# Designing a minibinder against a secreted Actinomycetes protein

The target is a secreted protein from Actinomycetes, or possibly one domain of it. Its site is a patch of strands and adjoining loops that mixes hydrophobic side chains, charged groups and exposed backbone.

Target sequence: MRSRVGTFLATSALVVGTSLTLGATDAAAADFTFSKSGVSADGSFDVKVYYGGDHAGTMEWNGDPSGSEPGDAFRVKDVLADGFGIEARMIDPTTGRSATTRGEPSPYTSGWNTGNLDEGTEVFIQVCAVKGTGAWCSIAYQGHA

Starting binder, 63 residues: MNMSKEELKEYERIRQEVLAKAKSDEERKDINAMFAMIAKKVKSIEEAKKMVAAYGSEYFQLQ

Co-folded model of the target and the binder:
């Protein structure tokens, strides 16, 4: 497989015997952008995902509990019926934690991914628009627990 | 960390390319924080490039 085209993200070969299209090519045809909020004193932030200027989704990170919401927790919301889901991954600490709307019709809010990181622990969370093997992703955004 | 002076120079060049595409001071802060985090995790510029491509695809293409 020659994957020298401009897409290297976790894209898998799709179909034997037909045009092989890397998933990032699909994401590259979609105009996704990301906007991070300010980081609150408790380390919380959100990231809004836009598709062609329309609000497509949100990732929420809670450093501390707030109201009925848990702390050391993140979730994703898919709000646009554009065929893409929203997925977030904790890049650091290397915990394997993720939250996703894959397989769910829009609108959808994932459950909270929760943990027990020590207070003040820096976290880096990446947000992606996802469809099949394709992904269009943000940088890993910093907050803390 | 484990990157040589030559490797760190290339890492710095890549960081500047990504920073040039940033749209705000807050975005620059997050980019710099991500690059610092990556530098702590990797043992070579090859590893660093893979992580930057994976986590900076919005700004950096590995074609």
């Amino acid at each position: 497989m020659r994957s020298r085209v401009g897409t290297f993200l976790a894209t898998s070969a799709l179909v034997v015997g037909t045009s092989l299209t890397l998933g990032a090519t699909d994401a590259a045809a979609a105009d996704f952008t990301f906007s991070k909020s300010g980081v609150s004193a408790d380390g919380s932030f959100d990231v809004k995902v836009y598709y062609g200027g329309d609000h497509a989704g949100t990732m929420e990170w809670n450093g501390d509990p707030s109201g009925s919401e848990p702390g050391d927790a993140f979730r994703v919301k898919d709000v646009l019926a554009d065929g893409f889901g929203i997925e977030a991954r904790m890049i650091d600490p290397t915990t394997g934690r993720s939250a996703t709307t894959r397989g769910e019709p829009s609108p959808y809010t994932s459950g909270w991914n929760t943990g027990n990181l020590d207070e003040g622990t820096e976290v880096f969370i990446q947000v992606c628009a996802v469809k099949g093997t394709g992904a269009w992703c943000s940088i890993a955004y910093q907050g803390h627990a | 960390m484990n990157m040589s002076k030559e490797e760190l120079k290339e890492y710095e060049r890549i960081r500047q390319e990504v920073l040039a595409k940033a749209k705000s001071d807050e975005e620059r802060k997050d980019i710099n924080a991500m690059f610092a985090m990556i530098a702590k995790k990797v043992k070579s510029i090859e590893e660093a490039k893979k992580m930057v491509a994976a986590y900076g695809s919005e700004y950096f293409q590995l074609q």

The binder's helix 2 lies across the site from target Lys36, past target Phe124, to target Asp92. Helix 3 and the loop after it meet target Ile91, Gln126, Cys137 and Ile139. Below, edits and unmarked residues belong to the binder, and each trial modifies the current lead, initially the starting design. All structures and outcomes here are computed predictions, plausible but untested by experiment.

## Helix 2 and the C-terminal segment

Trial 1 is M37Y+E58A. Met37 in helix 2 rests on target Asp92 and Phe124, and loop residue Glu58 pairs its backbone with that of target Cys137. The variant is predicted to bind far worse. Tyr37 keeps both partners and hydrogen-bonds to the aspartate, while Ala58 retains the backbone bond and adds target Ser138. The binder shifts, however, and Ala33, Met34 and Lys41 lose some packing. The ring may fit poorly, though neither edit is isolated.

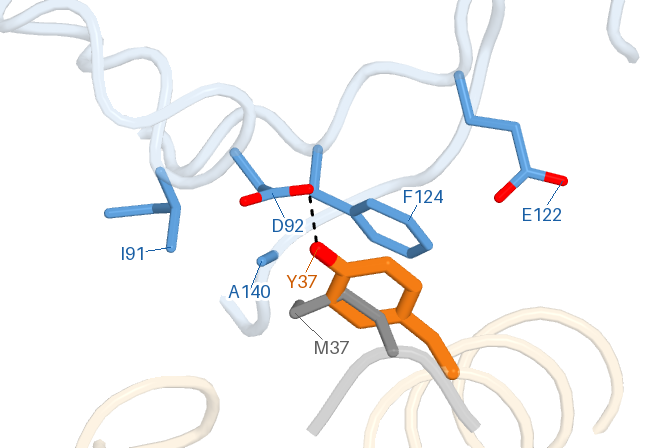
M37Y, with the old side chain gray, the new one orange, and target Ile91, Asp92 and Phe124 in blue. Throughout, dashed lines are the polar contacts of just the one model drawn; the description keeps to bonds found in a majority of the models.

Trial 2, M34F+S57F, replaces a helix 2 methionine lying against target Ile139 and Ala140, and a loop serine hydrogen-bonded to the backbone of target Cys137. The result is a predicted loss. Phe34 meets target Phe124 and Ala140, and Phe57 takes over target Ile139 from Tyr59. The rings seem to rearrange the packing without improving it.

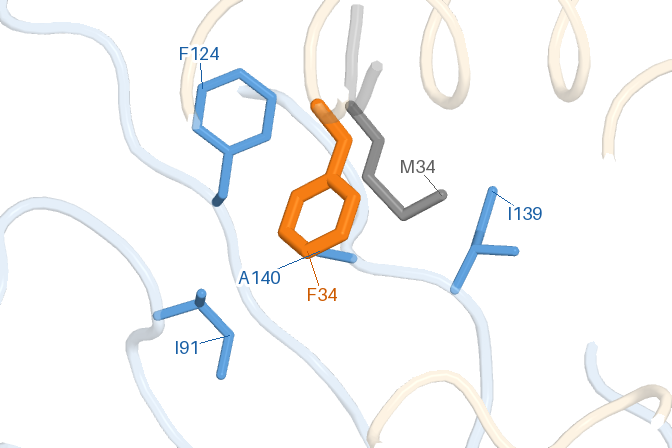
M34F among target Phe124, Ile139 and Ala140.

Trial 3, D30K+S57Y, changes the same serine along with Asp30 in helix 2. This aspartate forms a salt bridge with target Lys36, rests against target Tyr141 and hydrogen-bonds to the backbone of target Gln142. The pair is predicted to destabilize the complex severely. The binder can no longer be placed reliably. Repulsion between Lys30 and target Lys36 is a plausible cause, although Tyr57 may contribute.

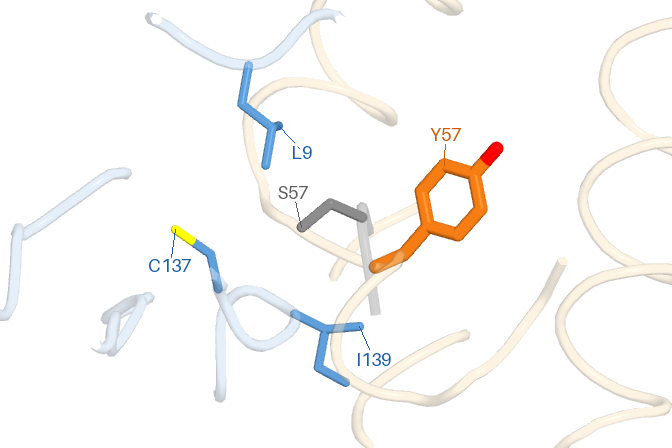
S57Y laid onto the earlier pose, near target Cys137 and Ile139.

Trial 4, M37S+Y55R, alters the methionine over target Asp92 and Phe124, and the helix 3 tyrosine against target Ile91. It is far inferior by the score. No dependable binding arrangement emerges, perhaps because a small polar group and a charged one cover this hydrophobic patch poorly.

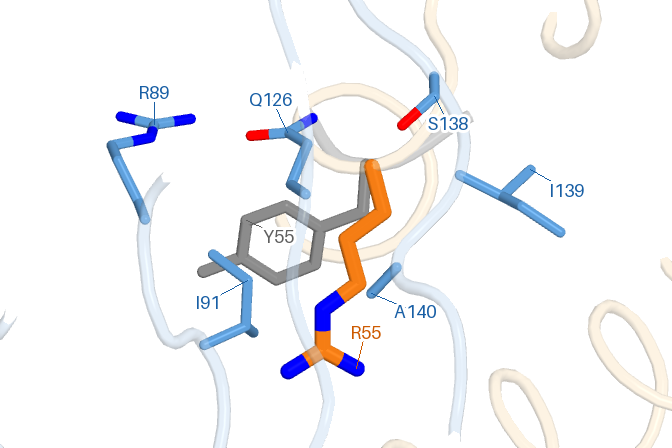
Y55R laid onto the earlier pose, near target Arg89, Ile91 and Gln126.

Trial 5, K41S, shortens a helix 2 lysine that salt-bridges to target Asp92 and hydrogen-bonds to target Thr94. Predicted binding is worse. The binder moves and Ser41 finds no lasting partner, presumably because serine has neither the reach nor the charge.

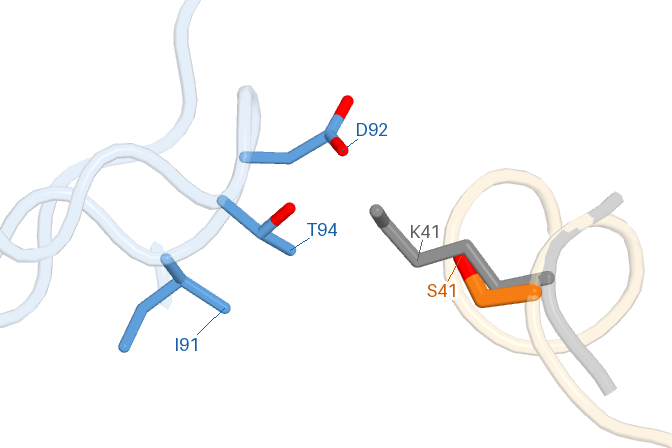
K41S beside target Asp92 and Thr94.

Trial 6, S44N+S57K, edits two loop serines: Ser44 has no regular partner, and Ser57 bonds to target Cys137. The score is essentially unchanged. Asn44 stays free, while Lys57 only grazes target Ala135, Trp136 and Cys137, suggesting that the serine's hydrogen bond is dispensable.

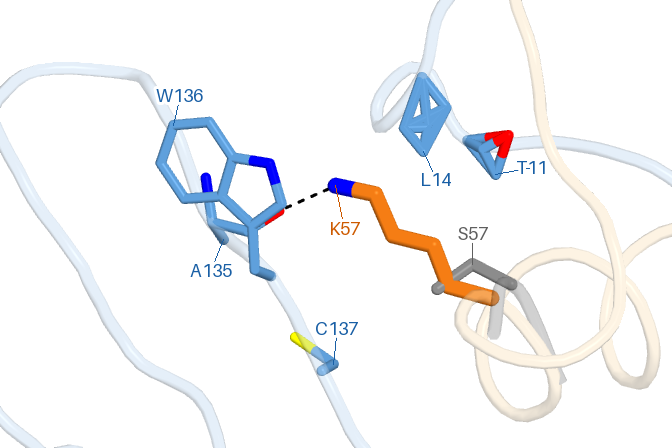
S57K near target Ala135, Trp136 and Cys137.

Trial 7, D30H, changes only the aspartate that engages target Lys36, Tyr141 and Gln142. A large predicted loss follows. The binder's placement becomes uncertain, probably because histidine, bulkier and mostly neutral, cannot replace the carboxylate in the salt bridge.

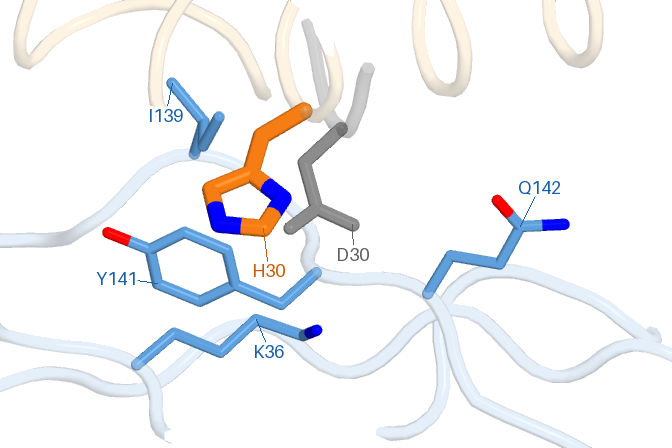
D30H with target Lys36, Tyr141 and Gln142.

Trial 8, S57G, removes the loop side chain that bonds to the backbone of target Cys137. It is predicted to stabilize the complex, and the variant becomes the current lead. Gly57 merely brushes target Cys137, Ser138 and Ile139, and Met34 slips off that isoleucine. These contacts do not explain the gain, though glycine's flexibility may let the loop settle with less strain.

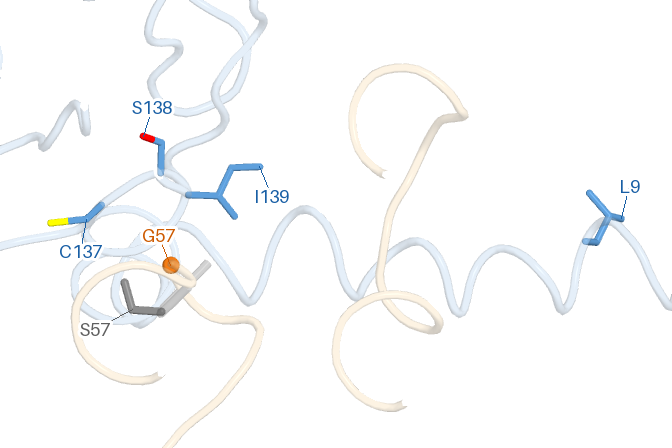
S57G alongside target Cys137, Ser138 and Ile139.

## The central patch and helix 3

Trial 9, I31V, trims a helix 2 isoleucine in marginal contact with target Ile139. The variant is inferior by the score. Val31 keeps that light touch, and in the shifted pose Glu58 regains a backbone bond with target Cys137. The contacts offer no clear cause; valine's weaker preference for helices is one possibility.

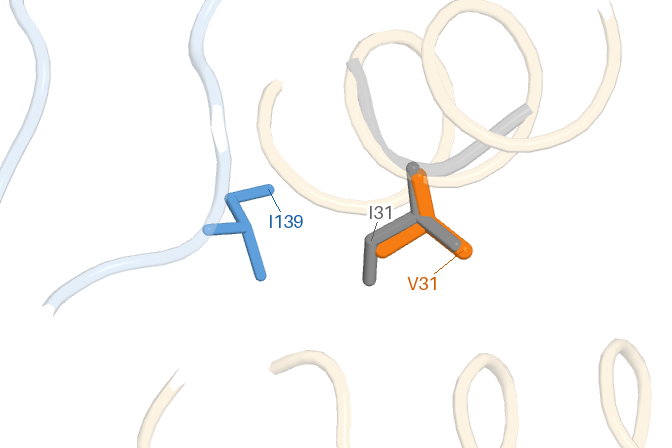
I31V next to target Ile139.

Trial 10, A54W, enlarges a helix 3 alanine whose backbone hydrogen-bonds to target Gln126. This design is predicted to bind worse. The bond survives, and Ile31 and Met34 even gain packing against target Ile139. The loss is not evident from the contacts, although the large indole may be awkward to accommodate.

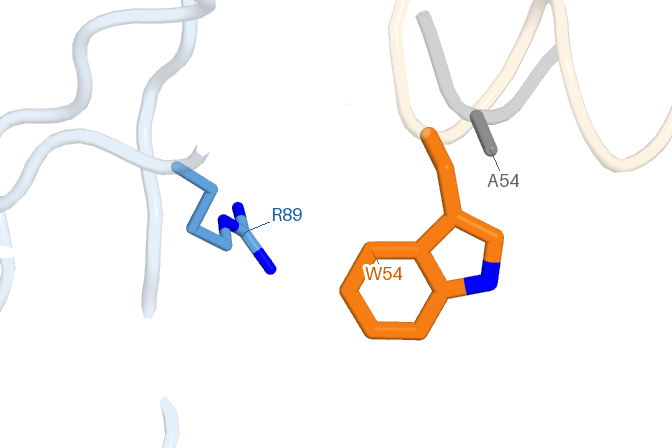
A54W near target Arg89.

Trial 11, M37H, changes just the methionine covering target Asp92 and Phe124. The predicted loss is large. His37 hydrogen-bonds to the aspartate and still meets the phenylalanine, but the binder shifts. Tyr55 gains packing, whereas Ala33 leaves target Phe124 and Gln142, and Asp30 loses its bond to that glutamine. A flexible, nonpolar side chain probably seats helix 2 better than a polar ring does.

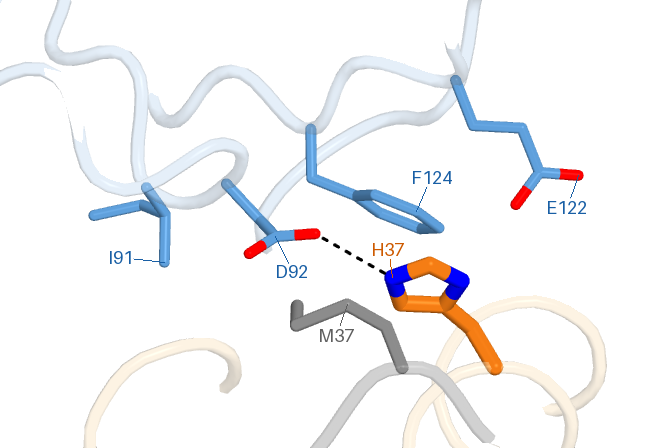
M37H with target Asp92, Glu122 and Phe124.

Trial 12, A54T+G57M, replaces the alanine bonded to target Gln126 and the glycine skimming target Cys137 through Ile139. Together they are predicted to destabilize the complex. Both new residues keep those contacts, while Met34 gains target Ile139 and Ala33 loses target Gln142. Lost loop flexibility or a beta-branched residue in helix 3 could be responsible.

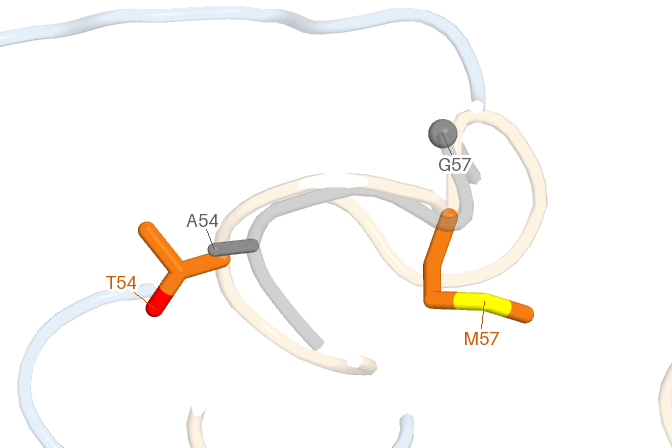
The binder edits A54T+G57M in close-up.

## The start of helix 2 and the neighboring loop contacts

Trial 13, E26Q+E27D, alters two glutamates early in helix 2. Glu26 has no persistent contact, and Glu27 lightly touches target Ile139. The result is a predicted gain, and both edits join S57G in the current lead. Gln26 now lies against target Lys36, and Asp27 grazes target Ile139 and Tyr141. As the binder shifts, Lys23 hydrogen-bonds to the backbone of target Phe34 and Glu58 recovers its backbone bond with target Cys137. The broader interface may explain the gain, but neither edit can be credited alone.

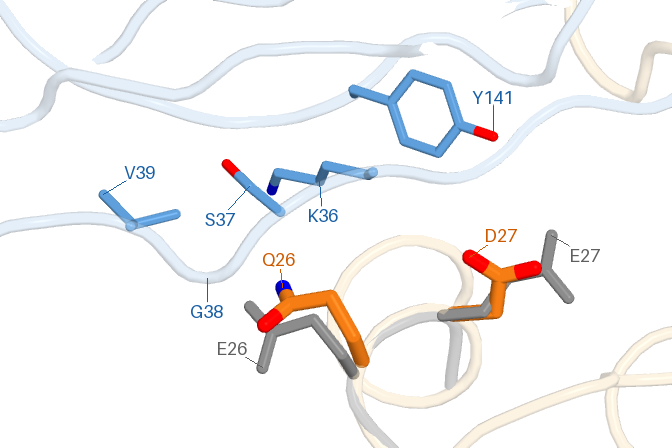
E26Q+E27D near target Lys36, Val39 and Tyr141.

Trial 14, M37K+E58Y, changes the methionine on target Asp92 and Phe124, and the glutamate paired with the backbone of target Cys137. It is predicted to bind much worse. Lys37 keeps the packing and adds salt bridges to target Asp92 and Glu122. Tyr58 leans on target Phe34 and Cys137, but its backbone bond disappears, as does the hydrogen bond from Lys23. The new charge pairs may not repay those losses and the cost of partly burying a lysine.

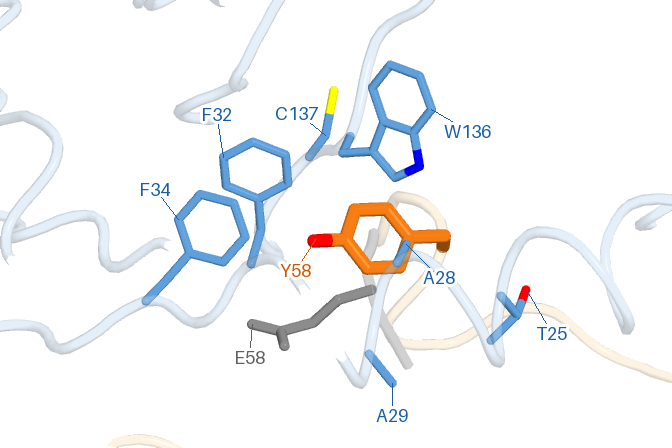
E58Y among target Phe32, Phe34, Trp136 and Cys137.

Trial 15, F60Y, adds a hydroxyl to a loop residue with no consistent target partner. Predicted binding stays about level. Tyr60 also remains off the target, which likely explains the tolerance, even though Glu58 loses its backbone bond.

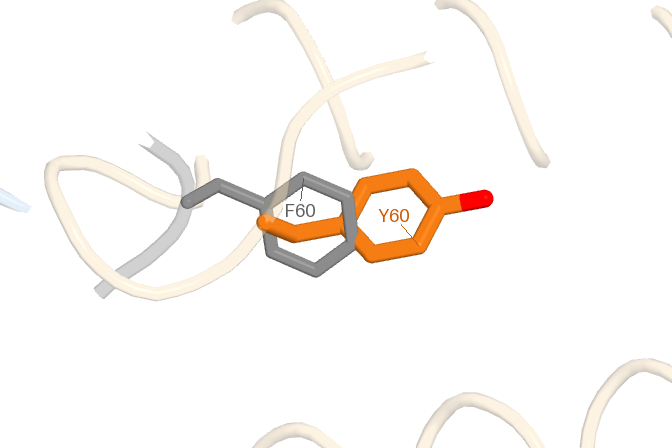
The binder edit F60Y in close-up.

## Helix 3 and the region around target Ile91 and Asp92

Trial 16, K50L, replaces a helix 3 lysine that makes no sustained contact. The score hardly moves. Leu50 finds no partner either, so the added hydrophobic surface apparently goes unused.

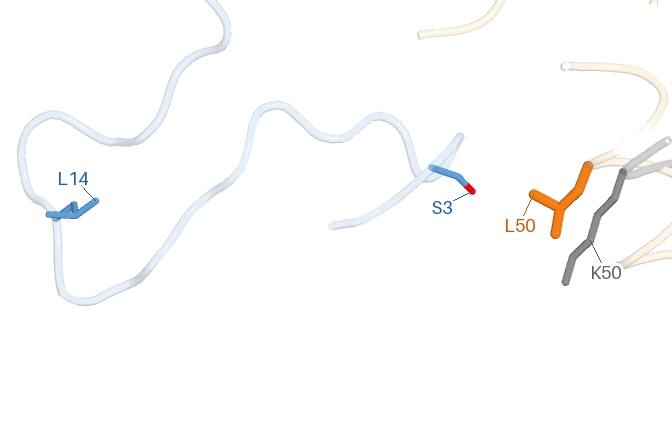
K50L with target Ser3 and Leu14.

Trial 17, Y55F, removes the hydroxyl from a tyrosine that rests on target Ile91 and, in the current lead, shares a backbone bond with target Ala140. The edit is neutral by the score. Phe55 preserves both interactions, although Lys23 lets go of target Phe34. The ring and backbone seem to matter more than the hydroxyl.

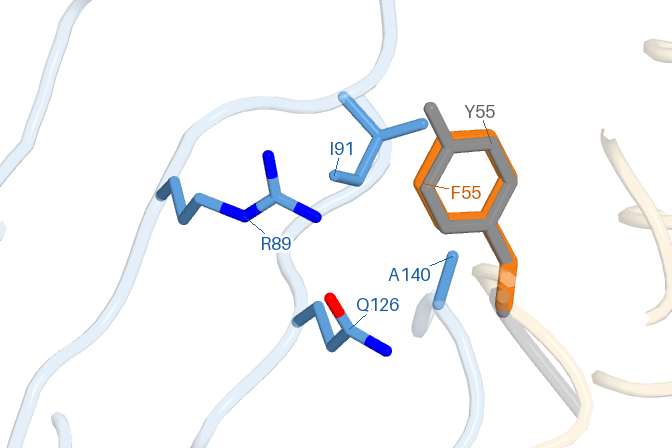
Y55F beside target Ile91, Gln126 and Ala140.

Trial 18, I31E+K41F, changes the isoleucine at the edge of target Ile139 and the lysine holding target Asp92 and Thr94. It is predicted to destabilize the complex greatly. Glu31 remains peripheral, and Phe41 touches the aspartate but forms neither polar bond. Lys23 and Asp30 lose their hydrogen bonds to the target backbone, and Gln26 leaves target Lys36. Removing the lysine probably hurts, as in trial 5, and a charge at position 31 may add to the damage.

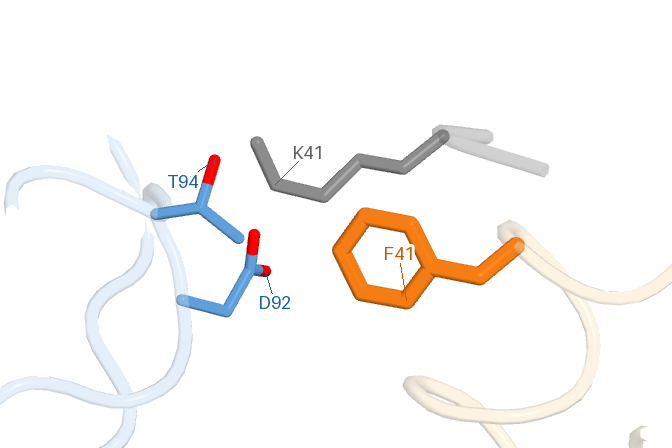
K41F beside target Asp92 and Thr94.

Trial 19, K50Q+A54L, edits the unengaged helix 3 lysine and the alanine bonded to target Gln126. There is no clear predicted gain or loss. Gln50 stays free and Leu54 keeps the bond despite a shift in pose, presumably because a backbone interaction does not require alanine's side chain.

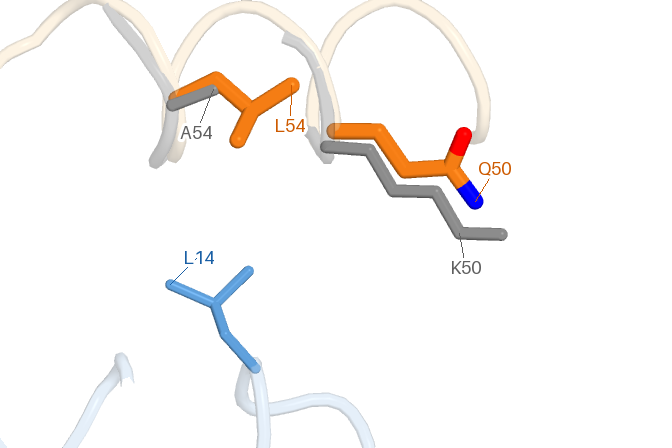
K50Q+A54L with target Leu14.

## The whole interface

The best design comes from trial 13 and carries E26Q+E27D+S57G. It is predicted to bind far better than the starting design, and its interface is modelled with confidence.

Final sequence: MNMSKEELKEYERIRQEVLAKAKSDQDRKDINAMFAMIAKKVKSIEEAKKMVAAYGGEYFQLQ

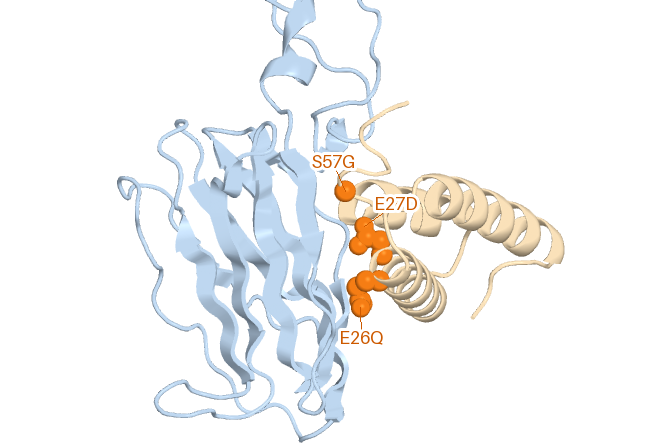
The final complex, with the target pale blue, the binder pale orange and side chains that differ from the start as orange spheres.

The predictions favor a helix 2 with a nonpolar middle between two charged anchors: Asp30 facing target Lys36, and Lys41 reaching target Asp92 and Thr94. Between them, Ala33, Met34 and Met37 cover target Phe124 and Ala140. Flexible methionine is preferred at position 37, where every replacement accompanies a large predicted loss, although only histidine is tested alone.

Elsewhere, they favor keeping an aromatic ring at position 55 against target Ile91, glycine at 57, and Gln26 with Asp27 near target Lys36 and Tyr141. Positions 54, 55 and 58 supply backbone hydrogen bonds, Tyr59 covers target Ile139, and positions 50 and 60 tolerate the edits tried.

The predictions argue against removing either charged anchor, shortening Ile31 to valine or placing tryptophan at 54. They also caution against accepting a new hydrogen bond or salt bridge when it comes at the expense of contacts across the rest of the site.